Side-chain changes in a minibinder against CheD

The target is the probable chemoreceptor glutamine deamidase CheD from Pseudomonadota: MPRPAAPRDVYLQPGDLHFAGVGTRIRTLLGSCVSLVFWHPRHRLGGMCHYMLPTRGMSGSKLDGRYGDEAMLLLLEAISARGTRANEYHLRIFGGGNMFPNVGARVTRHVGQQNIDMAHQLIARHGLVSHGEHVGGTGHRHLIFDIWSGQLALKQSPLVADSGCPTGVQPA

The starting design is a 69-residue minibinder: QIEFPRLSAAQARAALRRHRAQFGDQIVDFIRERYLASGGDPEVVRRAFSDFFHLDVEDPAEFAREFER

Co-folded model of the target and the binder:
């Protein structure tokens, strides 16, 4: 099978989810949000989400990728729609940074940690196995998932004060 | 450096209203909680808004008034 000549970049905004085959790279920027990344090593299929909060307590009439529990279900639906099973995929977890390390003690667990805890609970709930994670800490994570190779490129950026030195919009 | 589209406070409030209408108050409540826990620091609001929406607010102090209820 020939390598794709020019892979297509898909940039996930918060709450987005994408599932594709070879020829796609899925990119996102994570702060306190979490990405679940599924990769099928034989069929070279992959899916990635960018959930913002663990759960809304009860599902609405329609699943929404903004919530961890619902994003997992959407990914599992995509896996099933391809005629594959979730245990055939490598699953990795990214994100959940503490974006507010100096905010007062009223909150015992920051939202990033809540999102990480939900990822671990979802893995257990759905009978899955993690193949690795890069979670917690502070700052942003730039994540690029190349579905053809299964490679995940990760660059972590520390928290810095916004100095008013913008270079413009940073979309996908 | 991470750069997001910049919004006025009015534009940010409008975006927040649209989000609340479609998805409820959960994210707004998280931002308010962080803001209050910080002792009312508008930069916390700007950072939280950017973290969830990948949008930046030009006047965080004006926008932060949305969370003072």
């Amino acid at each position: 099978m020939p390598r794709p000549a020019a892979p297509r970049d898909v940039y996930l905004q918060p709450g987005d989810l994408h599932f594709a085959g070879v020829g796609t790279r899925i990119r996102t920027l994570l702060g306190s949000c979490v990405s679940l990344v599924f990769w099928h090593p034989r069929h070279r299929l992959g899916g990635m989400c960018h959930y913002m909060l663990p759960t809304r307590g009860m599902s609405g009439s329609k699943l929404d990728g903004r919530y961890g529990d619902e994003a997992m279900l959407l990914l599992l639906e995509a896996i099933s729609a391809r005629g594959t099973r979730a245990n055939e995929y490598h699953l990795r977890i990214f994100g959940g940074g503490n974006m507010f390390p100096n905010v007062g003690a009223r909150v015992t667990r920051h939202v990033g940690q809540q999102n990480i805890d939900m990822a671990h609970q979802l893995i257990a709930r759905h009978g899955l196995v993690s193949h690795g994670e890069h979670v917690g800490g502070t700052g942003h994570r730039h994540l690029i998932f190349d579905i053809w190779s299964g490679q995940l490129a990760l660059k972590q950026s520390p928290l810095v004060a916004d100095s008013g030195c913008p270079t413009g919009v940073q979309p996908a | 450096q991470i750069e997001f589209p910049r919004l006025s406070a009015a534009q940010a409030r409008a975006a927040l209203r649209r989000h609340r209408a479609q998805f409820g108050d959960q994210i707004v409540d998280f931002i308010r909680e962080r803001y209050l826990a910080s002792g009312g620091d508008p930069e916390v609001v700007r950072r939280a808004f950017s973290d969830f929406f990948h949008l930046d607010v030009e006047d965080p102090a004006e926008f932060a008034r949305e969370f003072e209820r």

The site on CheD consists mostly of loops and strands. It offers nonpolar side chains at P14, L29, M52, L53, M99, F100, V103, V107 and V111, along with polar groups at S32 and R66. All structures here are modeled, and every effect on binding is a prediction drawn from them, not a measurement.

In the starting design, which is the first lead, helix 1 meets CheD R66, and helix 2 lies against CheD L53, V103 and V107. Helix 3 covers CheD F100 and M52 and hydrogen-bonds to CheD S32, while the binder's loop residues F4 and H54 both rest on CheD L29.

The binder with Q26W+R47V+A48F is predicted to roughly match the current lead. In helix 2, W26 stays against CheD L53 but loses the hydrogen bond that glutamine makes to the backbone of CheD T55. In helix 3, V47 and F48 keep their contact with CheD F100 and add CheD M99 and V111, respectively, as the binder shifts. The added nonpolar contact may offset the lost bond. The changes are not carried forward.

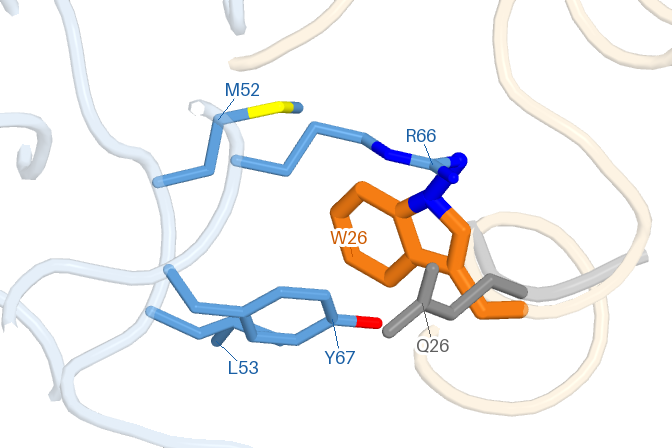
Q26W beside CheD M52, L53, R66 and Y67, with the old binder laid onto the new pose, the old side chain gray, the new one orange and target residues blue. Throughout, dashed lines are the polar contacts of just the one model drawn; the text counts only contacts that most of the models share.

The combination F30Y+E43N+F52N seems to hurt predicted binding. In the lead, F52 of helix 3 sits against CheD M52 and V111, F30 of helix 2 grazes that same valine, and E43 has no lasting contact. The variant cannot be placed reliably, so its contacts are unknown. Putting a small amide where an aromatic ring meets two nonpolar residues is a plausible cause, though that change is not tested alone.

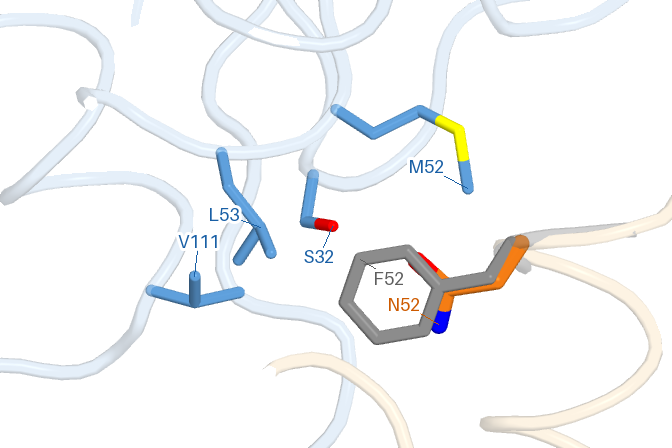
F52N with CheD S32, M52, L53 and V111.

The H19Y+F23Y+R47Y+D51N variant should, by prediction, bind CheD less tightly than the current lead. In the lead's helix 1, F23 lies against CheD R66 and H19 brushes it. In helix 3, R47 meets CheD F100, and D51 hydrogen-bonds to both the backbone and side chain of CheD S32. No dependable arrangement emerges for the variant. Asparagine lacks the charge and one acceptor oxygen of aspartate, which may weaken that pairing, but the three tyrosines could also contribute.

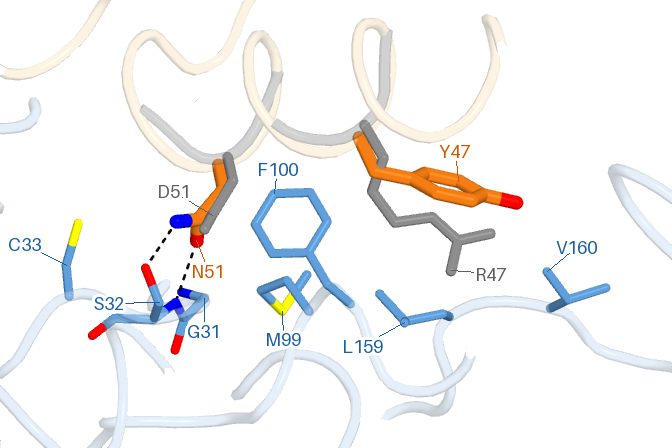
D51N and R47Y near CheD G31, S32, C33, M99 and F100.

Weaker binding is computed for L36R+H54G+R65E. Of these binder positions, only H54 steadily touches the target in the lead, at CheD P14 and L29. Glycine removes that side chain and makes the loop more flexible, which may explain why the variant has no well-defined position on the target.

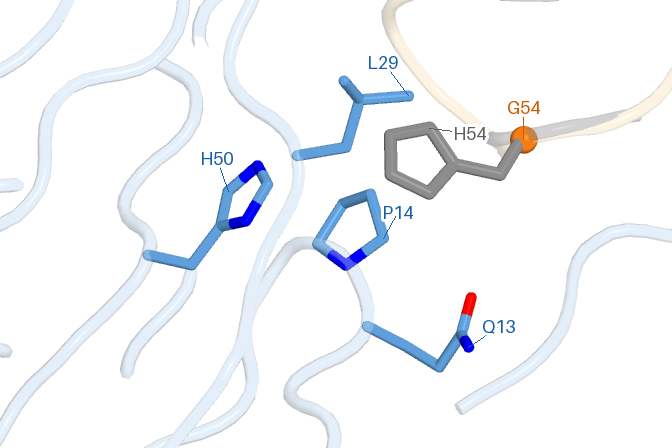
H54G overlaid on the earlier pose, with CheD Q13, P14, L29 and H50.

If Q26L+F30Q+D51H is tested, it is expected to come out behind the current lead. Leucine cannot reproduce the hydrogen bond from binder Q26 to the CheD T55 backbone, and Q30 puts a polar group where phenylalanine grazes CheD V111. H51 replaces the compact carboxylate at CheD S32 with a bulkier ring. Any of these could matter, and the modeled complex is too uncertain to separate them.

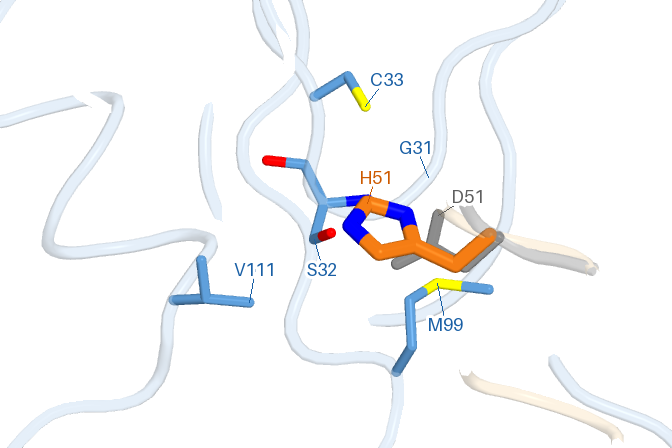
D51H overlaid on the earlier pose, with CheD G31, S32, C33, M99 and V111.

With E3N+F23Y+D51I+H54I, the binder is expected to bind less tightly. The lead's E3 makes no steady contact, whereas its F23 meets CheD R66 and its H54 meets CheD P14 and L29. The new contacts are unresolved, but an isoleucine side chain cannot form the bonds that binder D51 makes to CheD S32, a likely part of the loss.

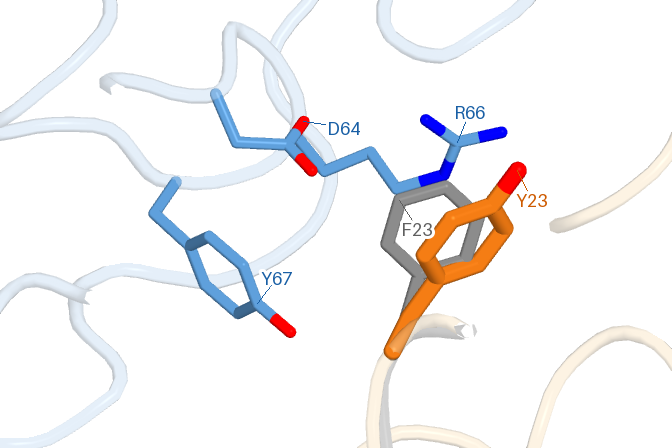
F23Y overlaid on the earlier pose, with CheD D64, R66 and Y67.

The binder with Q1H+I27Y+D51H is predicted to underperform the current lead. The lead's terminal Q1 has no stable partner, and I27 in helix 2 rests on CheD L53. Tyrosine may be too large there, and histidine again replaces the aspartate bonded to CheD S32. Without a reliable placement for the variant, both explanations remain inferences.

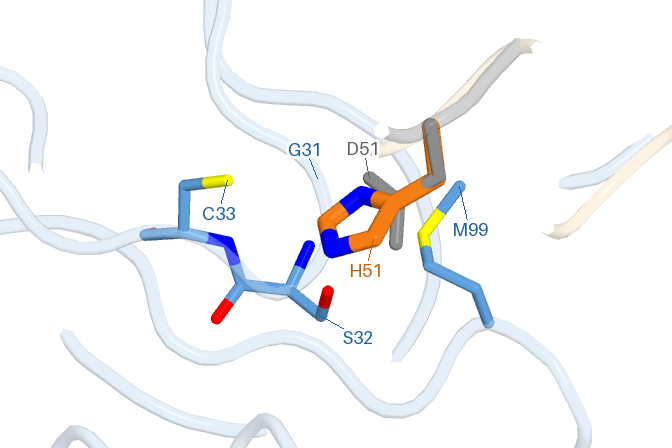
D51H overlaid on the earlier pose, with CheD G31, S32, C33 and M99.

The combination V44T+R47L+H54Q seems to help predicted binding greatly. In the binder's loop, Q54 keeps the histidine's contacts with CheD P14 and L29 and adds a hydrogen bond to the L29 backbone. In helix 3, L47 takes over from arginine against CheD F100, while T44 only skims CheD F100 and V103, where valine sits firmly on the ring. The binder shifts, and its D51 gains contact with CheD M99. Leucine plausibly suits the nonpolar ring, and the new bond may anchor the loop, but no single change can be credited. This variant becomes the current lead.

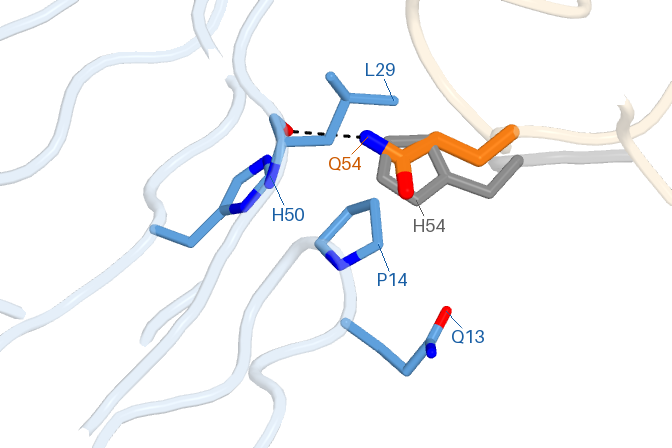
H54Q with CheD Q13, P14, L29 and H50.

The D25P+R34L+A48T+R65E variant should bind CheD far more tightly than the current lead, according to the prediction. In helix 2, R34 touches CheD F100 and V107, and L34 keeps only the former. T48, like the alanine before it, also lies against CheD F100. Binder positions 25 and 65 have no steady contact before or after. Elsewhere, binder I2 gains CheD S157 and binder H19 settles onto CheD R66. Binder Q26 moves to CheD R56, giving up CheD L53 and the bond to T55, and binder F23 loses CheD D64.

A second leucine in place of arginine may give CheD F100 a more hydrophobic surround, and proline may steady the start of helix 2, although the contacts do not single out a cause. All four changes are carried forward into the new lead.

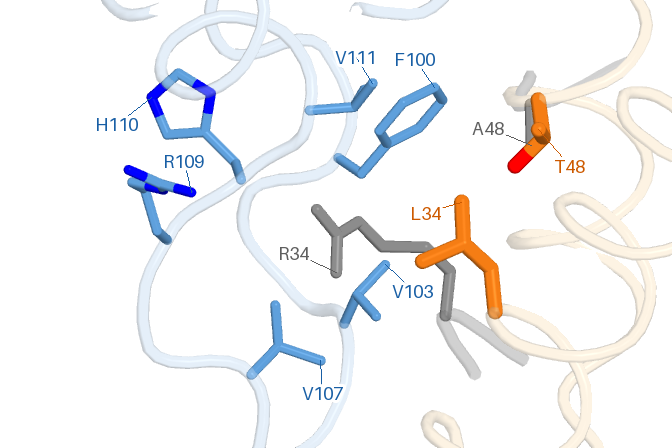
R34L and A48T with CheD F100, V103, V107 and V111.

Much weaker binding is computed for Q1M+I2V+A37E+L55P. The lead's I2 nestles among CheD L29, H140, H142 and S157, a space that the shorter valine may fill poorly. Binder Q1 only brushes CheD P158 to A161, binder A37 lightly meets CheD V103 and V107, and binder L55 has no steady partner. A charge beside those valines, or a proline next to binder Q54, could also be costly. The variant's own contacts cannot be assigned.

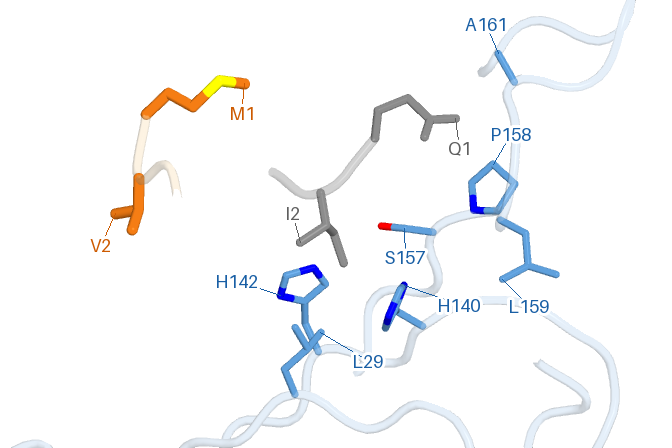
I2V and Q1M overlaid on the earlier pose, with CheD L29, H140, H142, S157 and P158.

If F4I+F23K+F52L is tested, it is expected to fall far behind the current lead. Three binder rings disappear together: F4 from CheD L29, F23 from CheD R66 and F52 from CheD M52. The smaller aliphatic side chains may cover less surface, and lysine would bring a positive charge toward the arginine. No trustworthy complex is available to distinguish these effects.

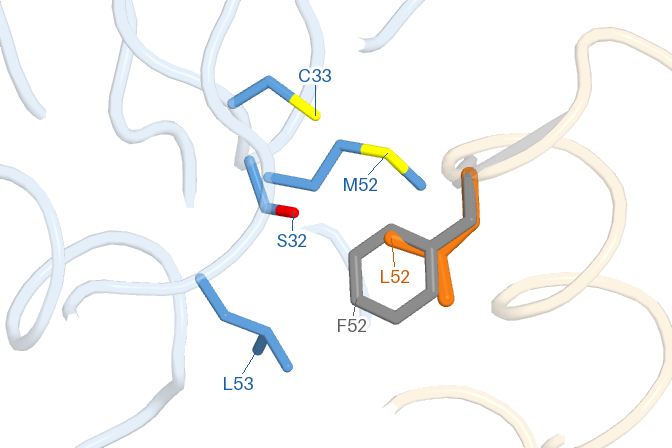
F52L overlaid on the earlier pose, with CheD S32, C33, M52 and L53.

With I2L+F4K+I27L+D51E, the binder is expected to bind much less tightly. In the lead, I2 and F4 share CheD L29, I27 lies on CheD M52 and L53, and D51 bonds to CheD S32 while touching M99 and F100. The variant's placement is uncertain. Glutamate keeps the charge but may reach too far, and the leucines alter branching at packed positions. Lysine beside nonpolar CheD L29 could equally account for the loss.

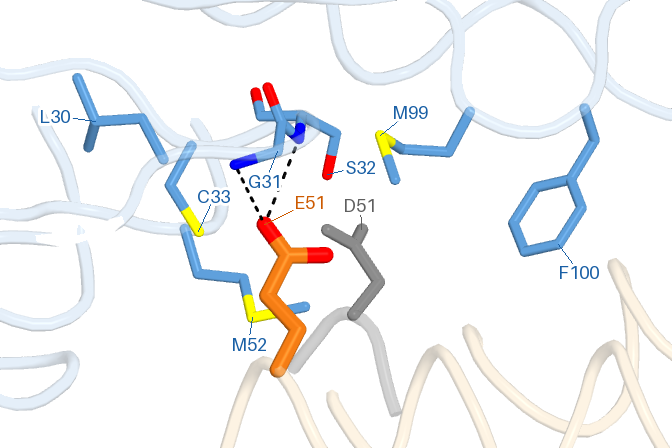
D51E with CheD G31, S32, C33, M52, M99 and F100.

The binder with P25G+L47E+Q54H is predicted to underperform the current lead by a wide margin. E47 barely reaches CheD F100, which leucine covers, and G25, like proline, makes no steady contact. H54 retains the contacts with CheD P14 and L29, including the backbone hydrogen bond, so that bond is not unique to glutamine. Binder F52 gains CheD C33, and binder I2 loses CheD S157. Poorer cover of CheD F100 is the most visible explanation, though glycine may also loosen helix 2.

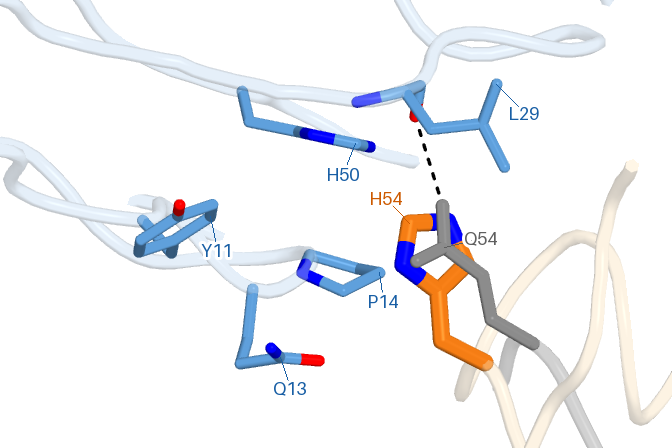
Q54H with CheD Y11, Q13, P14, L29 and H50.

The combination F30L+F52Q+Q54G seems to hurt predicted binding severely. The lead's F30 lies against CheD L53 and V111, and its F52 against CheD M52, so this nonpolar patch is offered one smaller and one polar partner. Glycine also removes the binder side chain that touches CheD P14 and bonds to the L29 backbone. Together these losses may explain why no clear bound arrangement emerges.

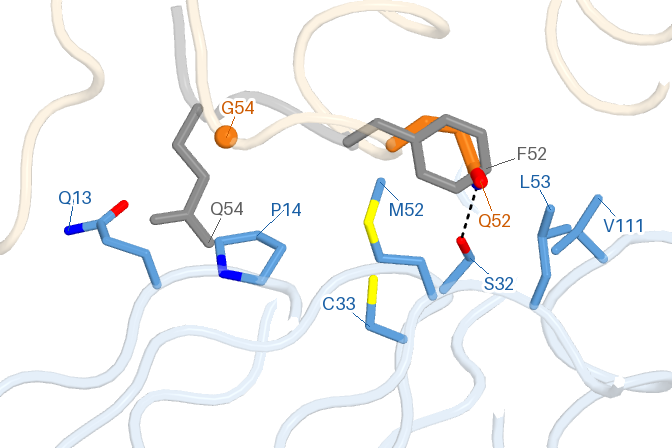
F52Q and Q54G with CheD P14, S32, M52, L53 and V111.

The I2L+D51P+F52R variant should, as modeled, bind CheD far less tightly than the current lead. Proline cannot supply the side-chain bonds to CheD S32 and may distort helix 3. Arginine puts a charge where phenylalanine meets CheD M52, and leucine reshapes the side chain that fits against CheD L29, H140 and H142. The variant is not placed with any certainty, so the share of each change is unknown.

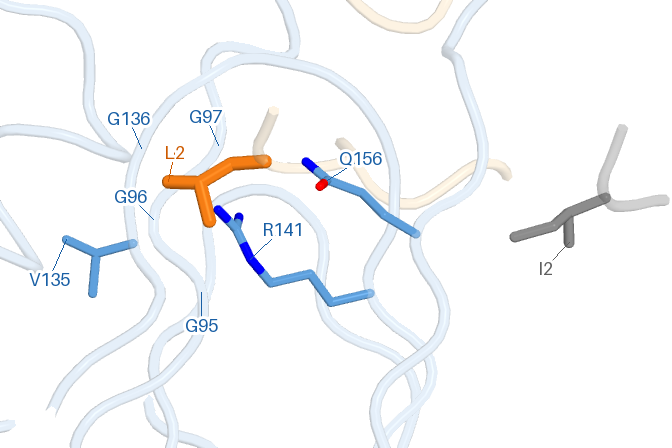
I2L overlaid on the earlier pose, with CheD G95, G96, G97, V135, G136, R141 and Q156.

Much weaker binding is computed for F23D+I27M+A37M+Q54V. Aspartate might seem a good partner for CheD R66, but it removes the broad ring that lies against that arginine. The methionines alter the fit at CheD M52 and L53 and add bulk near CheD V103 and V107, while valine has no side-chain donor for the CheD L29 backbone. The new contacts are undetermined, leaving the cause open.

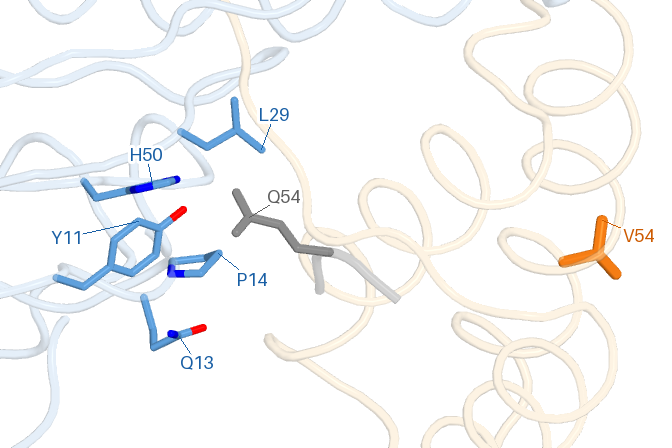
Q54V overlaid on the earlier pose, with CheD Y11, Q13, P14, L29 and H50.

The best design overall carries D25P+R34L+V44T+R47L+A48T+H54Q+R65E. Its interface is modeled with confidence, and it is predicted to bind far better than the starting design.

Its sequence is: QIEFPRLSAAQARAALRRHRAQFGPQIVDFIRELYLASGGDPETVRLTFSDFFQLDVEDPAEFAEEFER

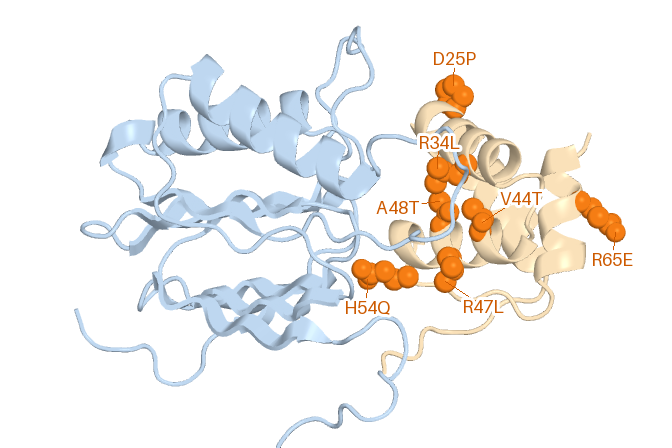
The final complex, with CheD pale blue, the binder pale orange and the side chains that differ from the start as orange spheres.

The predictions favor a binder that surrounds CheD F100 with uncharged, largely nonpolar side chains, here L34, L47 and T48, and covers CheD M52, L53 and V111 with I27, F30 and F52. They also favor keeping the hydrophobic binder residues I2 and F4 at CheD L29, and the rings of binder H19 and F23 against CheD R66, with binder Q26 resting on CheD R56 and Y67. Two polar binder residues complete the interface: the short carboxylate of D51 bonds to CheD S32, and Q54 both touches CheD P14 and bonds to the L29 backbone.

The predictions disfavor variants that replace binder D51, shrink its aromatic contacts or make them polar, put an acid at its position 47, or leave its position 54 without a hydrogen-bonding side chain. Because every variant combines several changes, these preferences are inferred from groups of changes and are not established for any one position.